# Side-chain changes in a minibinder against an F-box associated domain-containing protein

The target is an F-box associated domain-containing protein from Poaceae, or possibly one domain of it.

Target sequence: ARSRACRRSSCRRRSPSRRRATPAMVLINSTGAMVLQSMWLDRESGAKCYMVSARELSIAWRDTPEHWTWIPLDDSRFSESAELIWVCWLEIRGKIHSKMLSQGSTYTVYIVYKLADDSDGLNFPVNASLSVRGSVMACQVCLQRNPHMIHPEDVVLPHERVDGWMELELGEFVCEAGEDGDVSFGLSETECLNCKSGLILQGIEIRCKNQISLIKEMSFRY

Starting binder sequence: MDYRREFRKVLRAAKGDQELMIARLLEFLRLLYENGSTKYEIRRFGKWAMDEVKKALAEAAAQ

Backbone model:
Amino acid sequence: ARSRACRRSSCRRRSPSRRRATPAMVLINSTGAMVLQSMWLDRESGAKCYMVSARELSIAWRDTPEHWTWIPLDDSRFSESAELIWVCWLEIRGKIHSKMLSQGSTYTVYIVYKLADDSDGLNFPVNASLSVRGSVMACQVCLQRNPHMIHPEDVVLPHERVDGWMELELGEFVCEAGEDGDVSFGLSETECLNCKSGLILQGIEIRCKNQISLIKEMSFRY
Amino acid sequence: MDYRREFRKVLRAAKGDQELMIARLLEFLRLLYENGSTKYEIRRFGKWAMDEVKKALAEAAAQ
């Protein structure tokens, strides 16, 4: 792997996400009663929203117990969350087929997680990406705020949800009419040899923007 | 077993070879896991060991 300093990218800051309605859990192949995805409808727009569990994501080293362990948490939507013990090569990827989404809706993709008390190496920027119709958007994100570090203005920072889970925006897209392909997303840090530990991953959430966010965005055009 | 002392020995033997140093680090993490080390002990060793790798690489580059 190439040994280079992490680079920030041009990624617009996003408004913090609003509280969402309680999801209706959808059981997707209950092998051993494991739920792998959650689906619900947005209360305001009726648009379909999803969360892809850590078990369904592509996570480098996920089956190597000295690097990742699987733990139950009472406040998770899923029976197991992935806890990062230690890696240099951090790579988390997921995808969803566009036909599962609501046409015309603007979607935001979030990684949803907690940080262990002894977490380390997560306060440096990492690469986030979103791919739709073969077009790749990339930005720099940071999983942990560092109050003693000045973060560049184009690095996306996390927000704590009311339920105590952190969320970090990985990208935004519009699900266009006639869309027929995968929407791919994730984050990675594979260039610095820094140690990373203590990420507790619930999953990646794909949800629509609410009406208030859309109205604010339209107002800025003037 | 003194994992830190043994790891330093393998770093010296690697003679600045980054790929070999990382491979040895991963072998030690597996040994710690197999011998019942807690996740906290593995995290602490991994952080320490990576710092030692960085030191060894910097030392080799200066020669």
């Amino acid at each position: 792997a190439r040994s280079r300093a992490c680079r920030r990218s041009s990624c617009r800051r996003r408004s913090p996400s609003r509280r969402r309605a309680t999801p209706a859990m959808v059981l997707i192949n209950s092998t051993g009663a494991m739920v792998l995805q959650s689906m619900w409808l947005d209360r305001e727009s009726g648009a379909k929203c999803y969360m892809v569990s850590a078990r369904e994501l592509s996570i480098a080293w996920r089956d190597t117990p000295e690097h990742w362990t699987w733990i139950p948490l009472d406040d998770s939507r899923f029976s197991e969350s992935a806890e990062l013990i230690w890696v240099c090569w951090l790579e988390i990827r997921g995808k969803i087929h566009s036909k599962m989404l609501s046409q015309g809706s603007t979607y935001t993709v979030y990684i949803v997680y907690k940080l262990a008390d002894d977490s380390d190496g997560l306060n440096f920027p990492v690469n986030a990406s979103l791919s739709v119709r073969g077009s790749v958007m990339a930005c720099q994100v940071c999983l942990q705020r560092n109050p003693h570090m000045i973060h560049p203005e184009d690095v996306v920072l996390p927000h704590e949800r009311v339920d105590g889970w952190m969320e970090l925006e990985l990208g935004e897209f519009v699900c266009e009419a006639g869309e027929d392909g995968d929407v791919s997303f994730g984050l990675s840090e594979t260039e610095c040899l820094n140690c990373k530990s203590g990420l507790i991953l619930q999953g990646i959430e794909i949800r629509c923007k609410n009406q208030i966010s859309l109205i604010k965005e339209m107002s800025f055009r003037y | 077993m003194d994992y830190r002392r043994e790891f330093r020995k393998v770093l010296r033997a690697a003679k600045g070879d980054q790929e070999l140093m990382i491979a040895r680090l991963l072998e030690f993490l597996r040994l710690l896991y197999e011998n019942g080390s807690t996740k906290y002990e593995i995290r602490r060793f991994g952080k320490w060991a990576m710092d030692e790798v960085k030191k060894a690489l910097a030392e080799a580059a200066a020669q």

Nothing here rests on measurement: the structures and the effects on binding are all computed predictions.

## Methionine in place of Gly46

With methionine in place of the binder's Gly46, the predicted interface is less stable than in the parent, meaning the best design so far. Gly46, in helix 3, only grazes the target's Trp86 and Cys195, and the variant has no reliable placement. There is probably too little room for a long side chain, and glycine stays.

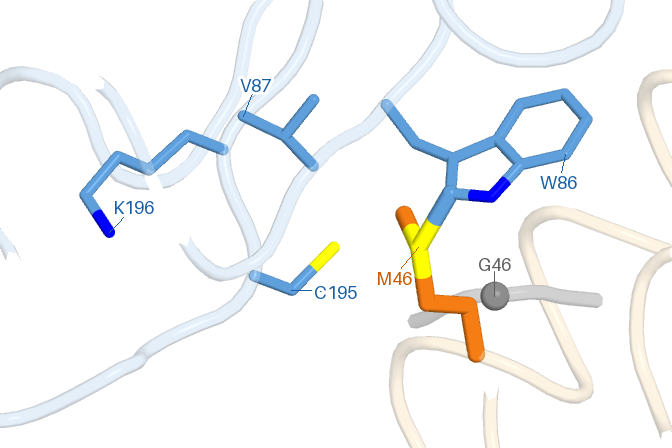
Methionine in place of Gly46, with the old residue gray, the new one orange, and the target's Trp86, Val87, Cys195 and Lys196 blue. Throughout, dashed lines are the polar contacts of just the one model drawn; the text goes by what most predictions agree on, which may be fewer bonds.

## Lysine in place of Arg43

In the variant with lysine in place of Arg43, modelled binding is about as strong as in the parent. From helix 3, arginine forms salt bridges with the target's Glu83 and Asp118, hydrogen-bonds to the backbone of Leu84 and Ile85, and lies against Ile85, Asp118 and Ser197. Lysine retains only the Asp118 and Ser197 interactions.

Elsewhere, binder Tyr40 leaves target Asp118, while binder Ile42 and Met50 gain contact with target Glu66 and Cys195, respectively. These gains may offset the losses. The parent is kept.

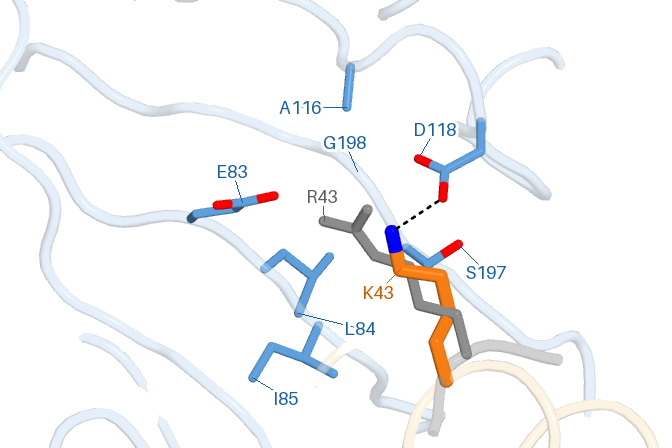
Lysine in place of Arg43, with target residues including Glu83, Ile85, Asp118 and Ser197.

## Histidine in place of Arg30

The predicted consequence of histidine in place of Arg30 is greatly weakened binding. Arg30, in helix 2, rests against the target's Glu66 and forms a salt bridge with it. Histidine is shorter and mostly uncharged, so it may replace neither interaction, although the variant's position is too uncertain to tell. The change is dropped.

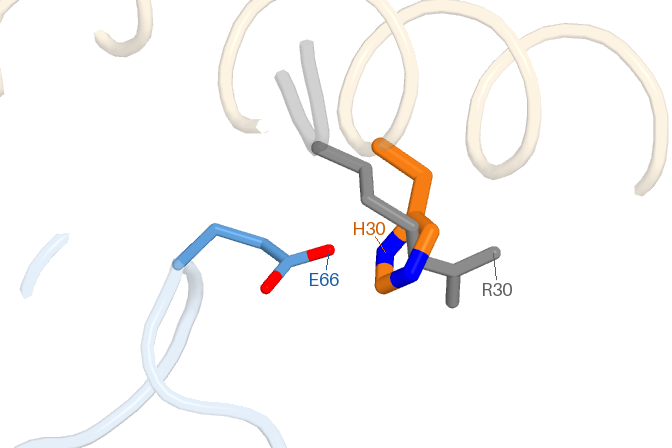
Histidine in place of Arg30, with the target's Glu66.

## Serine in place of Arg43

Introduced into this binder, serine in place of Arg43 is computed to be roughly neutral for binding. The arginine's network around target Glu83 and Asp118 disappears, and the binder sits differently, with serine hydrogen-bonded to the backbone of target Leu193. The tie may therefore reflect an alternative arrangement, and it does not show that arginine is dispensable in the original one. Arg43 is retained.

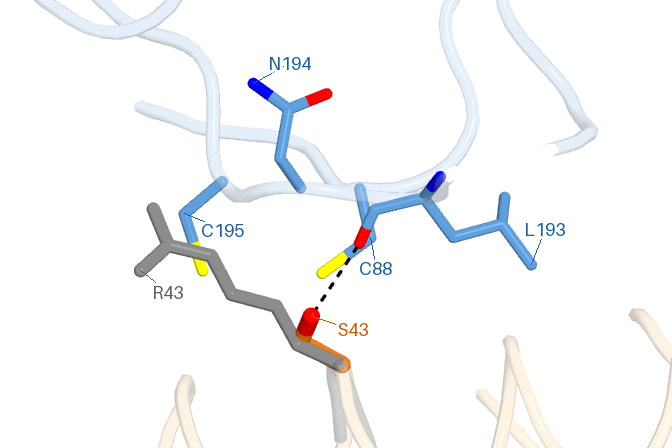
Serine in place of Arg43, with the old binder laid onto the new pose beside the target's Cys88, Leu193, Asn194 and Cys195.

## Lysine in place of Arg30 and glycine in place of Lys39

Swapped into the parent together, lysine in place of Arg30 and glycine in place of Lys39 are predicted to impair binding. In the parent, Arg30 pairs with target Glu66, while Lys39, in helix 3, forms a salt bridge with target Glu83 and touches Ile85. The variant yields no dependable complex. Lysine preserves the first charge and glycine removes the second, but their effects cannot be separated, and neither is kept.

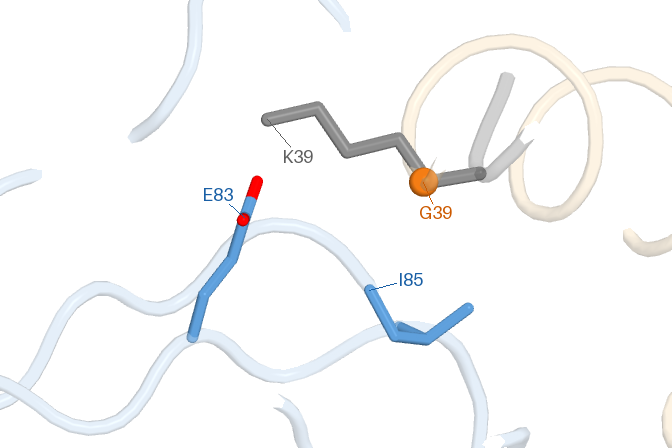
Glycine in place of Lys39, with the target's Glu83 and Ile85.

## Tyrosine in place of Arg30

With tyrosine in place of Arg30, the modelled interface is far less stable. No trustworthy arrangement emerges, but a neutral ring cannot reproduce arginine's salt bridge with target Glu66. As with histidine, the result suggests a preference for a long, flexible, positive side chain. The parent stands.

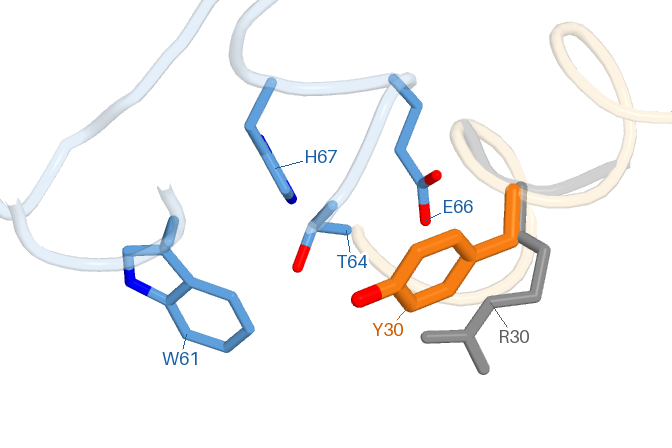
Tyrosine in place of Arg30, laid onto the parent's pose beside the target's Trp61, Thr64, Glu66 and His67.

## Tyrosine in place of Arg43

In the variant with tyrosine in place of Arg43, predicted binding is far weaker than in the parent. Tyrosine cannot form arginine's salt bridges with target Glu83 and Asp118, and the binder's placement becomes uncertain. Lost charge alone is an incomplete explanation, since serine is tolerated. The rigid ring may suit neither the original arrangement nor the alternative, and it is discarded.

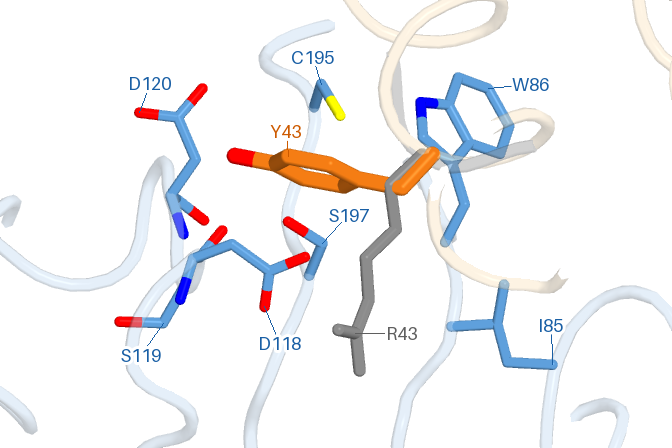
Tyrosine in place of Arg43, laid onto the parent's pose among target residues including Ile85, Trp86, Asp118 and Ser197.

## Arginine in place of Ala13 and methionine in place of Leu26

The computed consequence of arginine in place of Ala13 and methionine in place of Leu26 is greatly strengthened binding. Position 13, in helix 1, has no persistent target contact before or after. In helix 2, Leu26 touches target Trp61, whereas methionine reaches both Trp61 and His67. Its flexible, sulfur-containing chain may fit these rings better, but an indirect contribution from Arg13 cannot be excluded. Both changes pass into the new parent.

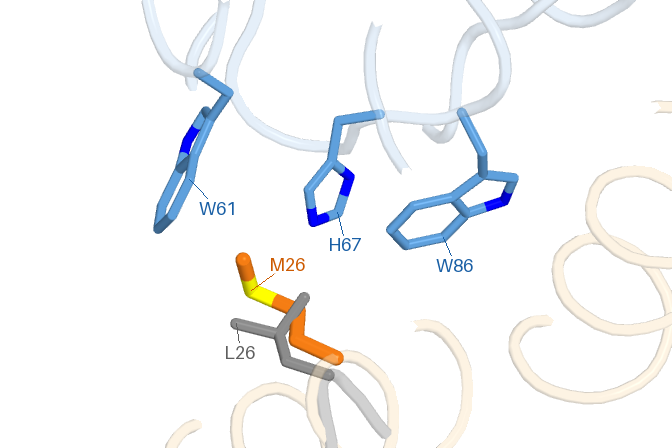
Methionine in place of Leu26, with the target's Trp61, His67 and Trp86.

## Tyrosine in place of Gln18

Introduced into the new parent, tyrosine in place of Gln18 is a predicted setback for binding. Gln18, in helix 2, lies against target Leu193, and tyrosine exchanges that packing for a hydrogen bond to the same residue's backbone. Such a bond competes with water and may not repay the lost fit. Glutamine stays.

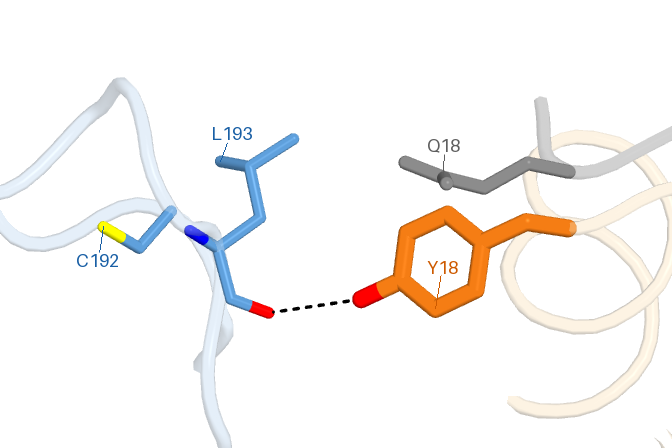
Tyrosine in place of Gln18, with the target's Cys192 and Leu193.

## Isoleucine in place of Val53

Swapped into the parent, isoleucine in place of Val53 is expected to impair binding. Either residue at this helix 3 position only brushes target Leu193, so the contacts do not explain the result. The change is not adopted.

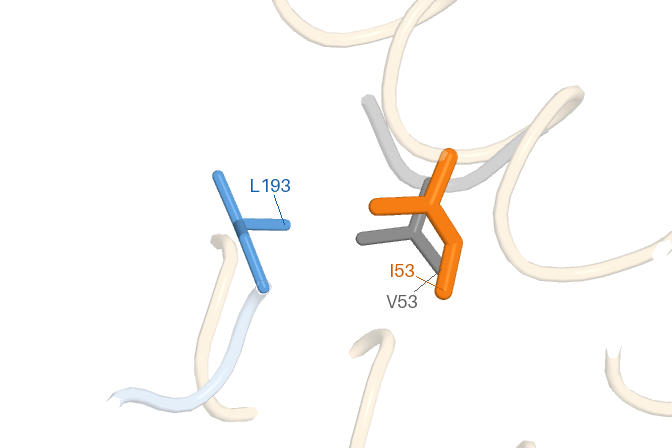
Isoleucine in place of Val53, with the target's Leu193.

## Isoleucine in place of Gly46

With isoleucine in place of Gly46, the computed interface is far less stable. Glycine makes only glancing contact with target Trp86, and the variant cannot be positioned with confidence. Taken with the methionine result, this suggests that bulk here prevents helix 3 from approaching the target closely. Glycine is again retained.

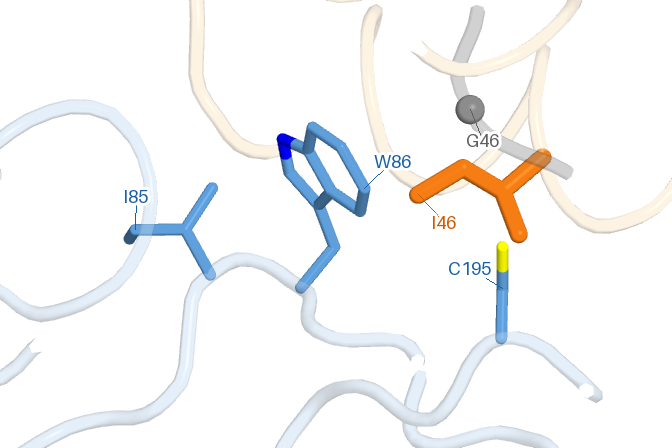
Isoleucine in place of Gly46, with the target's Ile85, Trp86 and Cys195.

## Isoleucine in place of Gln18 and arginine in place of Leu29

In the variant with isoleucine in place of Gln18 and arginine in place of Leu29, modelled binding is far weaker than in the parent. Both helix 2 positions keep their target partners, Leu193 and Trp86 respectively. Arginine also lies against target His67 and hydrogen-bonds to it and to the Trp86 backbone, while binder Met26 loses its His67 contact.

Burying a charge where leucine meets an aromatic ring may cost more than the new hydrogen bonds return, though neither change is tested alone. Both are dropped.

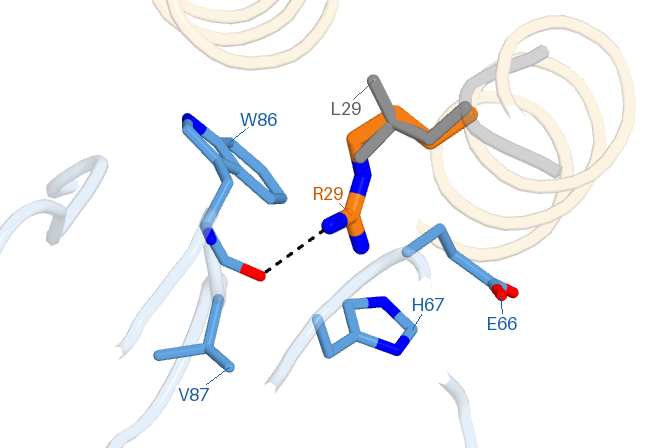
Arginine in place of Leu29, with the target's Glu66, His67, Trp86 and Val87.

## Serine in place of Thr38 and arginine in place of Lys39

The predicted consequence of serine in place of Thr38 and arginine in place of Lys39 is much weaker binding. Thr38 lies in a loop without lasting target contact, while Lys39 engages target Glu83 and Ile85. Although both changes are conservative, the variant has no well-defined position on the target. Altered loop shape or arginine's broader tip could be responsible. The parent is unchanged.

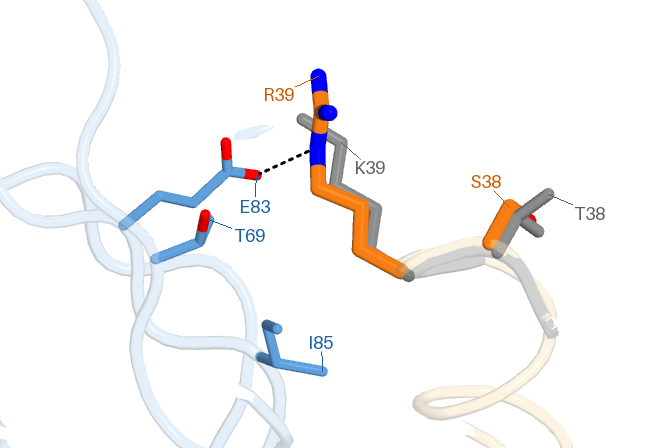
Serine in place of Thr38 and arginine in place of Lys39, with the target's Thr69, Glu83 and Ile85.

## Aspartate in place of Arg30 and methionine in place of Lys54

Introduced together, aspartate in place of Arg30 and methionine in place of Lys54 are a large setback for computed binding. In the parent, Arg30 pairs with target Glu66, and Lys54, in helix 3, touches target Leu193 and hydrogen-bonds to its backbone. Aspartate could repel Glu66, and methionine's side chain cannot donate that bond. With no reliable structure for the pair, either may contribute, and neither is kept.

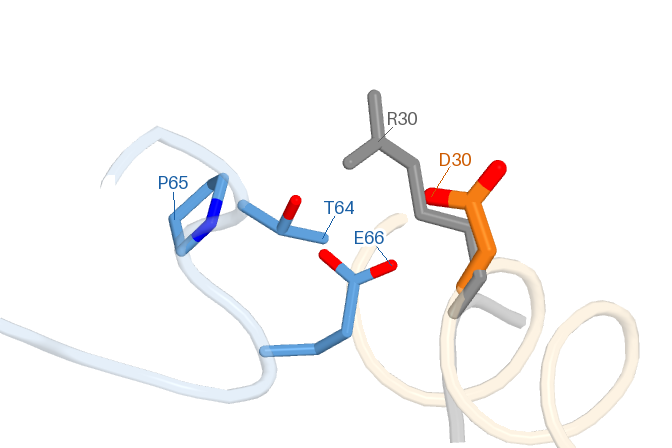
Aspartate in place of Arg30, with the target's Thr64, Pro65 and Glu66.

## Glutamate in place of Gln18

Swapped into the parent, glutamate in place of Gln18 severely impairs predicted binding. Glutamine rests on target Leu193, whereas the variant's contacts cannot be assigned. The two side chains are nearly the same shape, which points to the cost of a negative charge beside a nonpolar residue. The parent is retained.

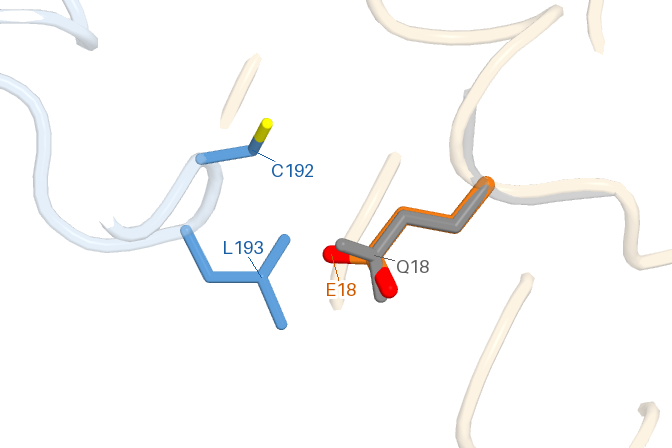
Glutamate in place of Gln18, laid onto the parent's pose beside the target's Cys192 and Leu193.

## Valine in place of Ile42 and tyrosine in place of Arg43

With valine in place of Ile42 and tyrosine in place of Arg43, the predicted interface is far less stable. Both original helix 3 residues contact target Ile85, and the variant finds no convincing placement. Tyrosine alone already causes a large loss and may suffice here, leaving valine's effect unknown. Neither is carried forward.

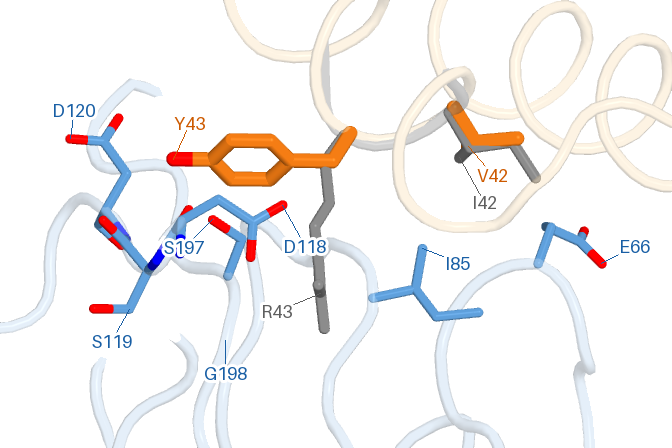
Valine in place of Ile42 and tyrosine in place of Arg43, laid onto the parent's pose among target residues including Glu66, Ile85 and Asp118.

## Lysine in place of Tyr40

In the variant with lysine in place of Tyr40, modelled binding is far stronger than in the parent. Tyr40, in helix 3, simply lies against target Asp118, whereas lysine forms a salt bridge with it. A positive side chain probably better complements this acidic patch, where binder Arg43 also pairs with Asp118. The change is kept.

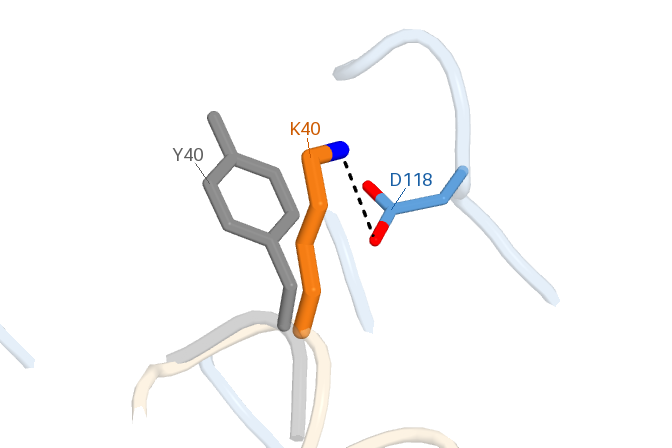
Lysine in place of Tyr40, with the target's Asp118.

## The resulting design and what the predictions favor

The best design overall carries arginine in place of Ala13, methionine in place of Leu26 and lysine in place of Tyr40. Its interface is modelled with confidence, and its predicted binding is far better than that of the starting binder.

Final binder sequence: MDYRREFRKVLRRAKGDQELMIARLMEFLRLLYENGSTKKEIRRFGKWAMDEVKKALAEAAAQ

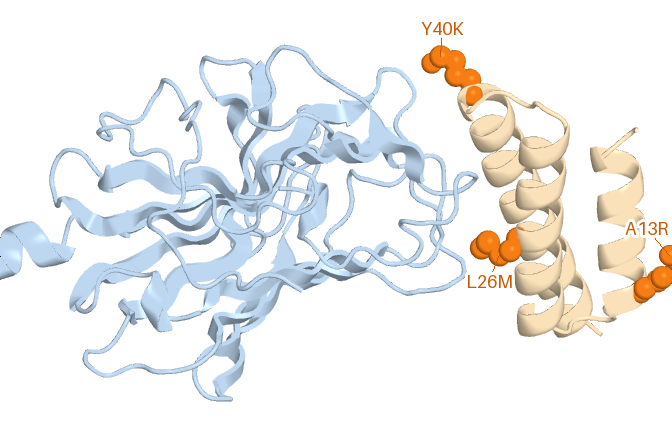
The whole final complex, with the target pale blue, the binder pale orange, and the changed side chains Arg13, Met26 and Lys40 as orange spheres.

The predictions favor nonpolar side chains around the target's Trp86, supplied in the final complex by binder Leu25, Met26, Leu29 and Met50. Met26 thus ends with a different partner from those it first touches, and its benefit is never separated from that of Arg13. Binder Ile42 covers target Ile85, Tyr33 covers target Pro65 and Glu66, and binder Gln18, Met50, Lys54 and Leu57 surround target Leu193.

They also favor positive charges along helix 3, facing the target's acids: Lys39 to Glu83, Lys40 to Asp118, Arg43 to both, and Lys47 to Asp120. Arginine is preferred at binder position 30, although in the final model it touches target Glu66 without a salt bridge.

In the binder, the predictions argue against bulk at position 46, rings at 30 and 43, glutamate or tyrosine at 18, and isoleucine at 53. On the weaker evidence of paired changes, they also discourage placing a charge at position 29 or replacing Lys39.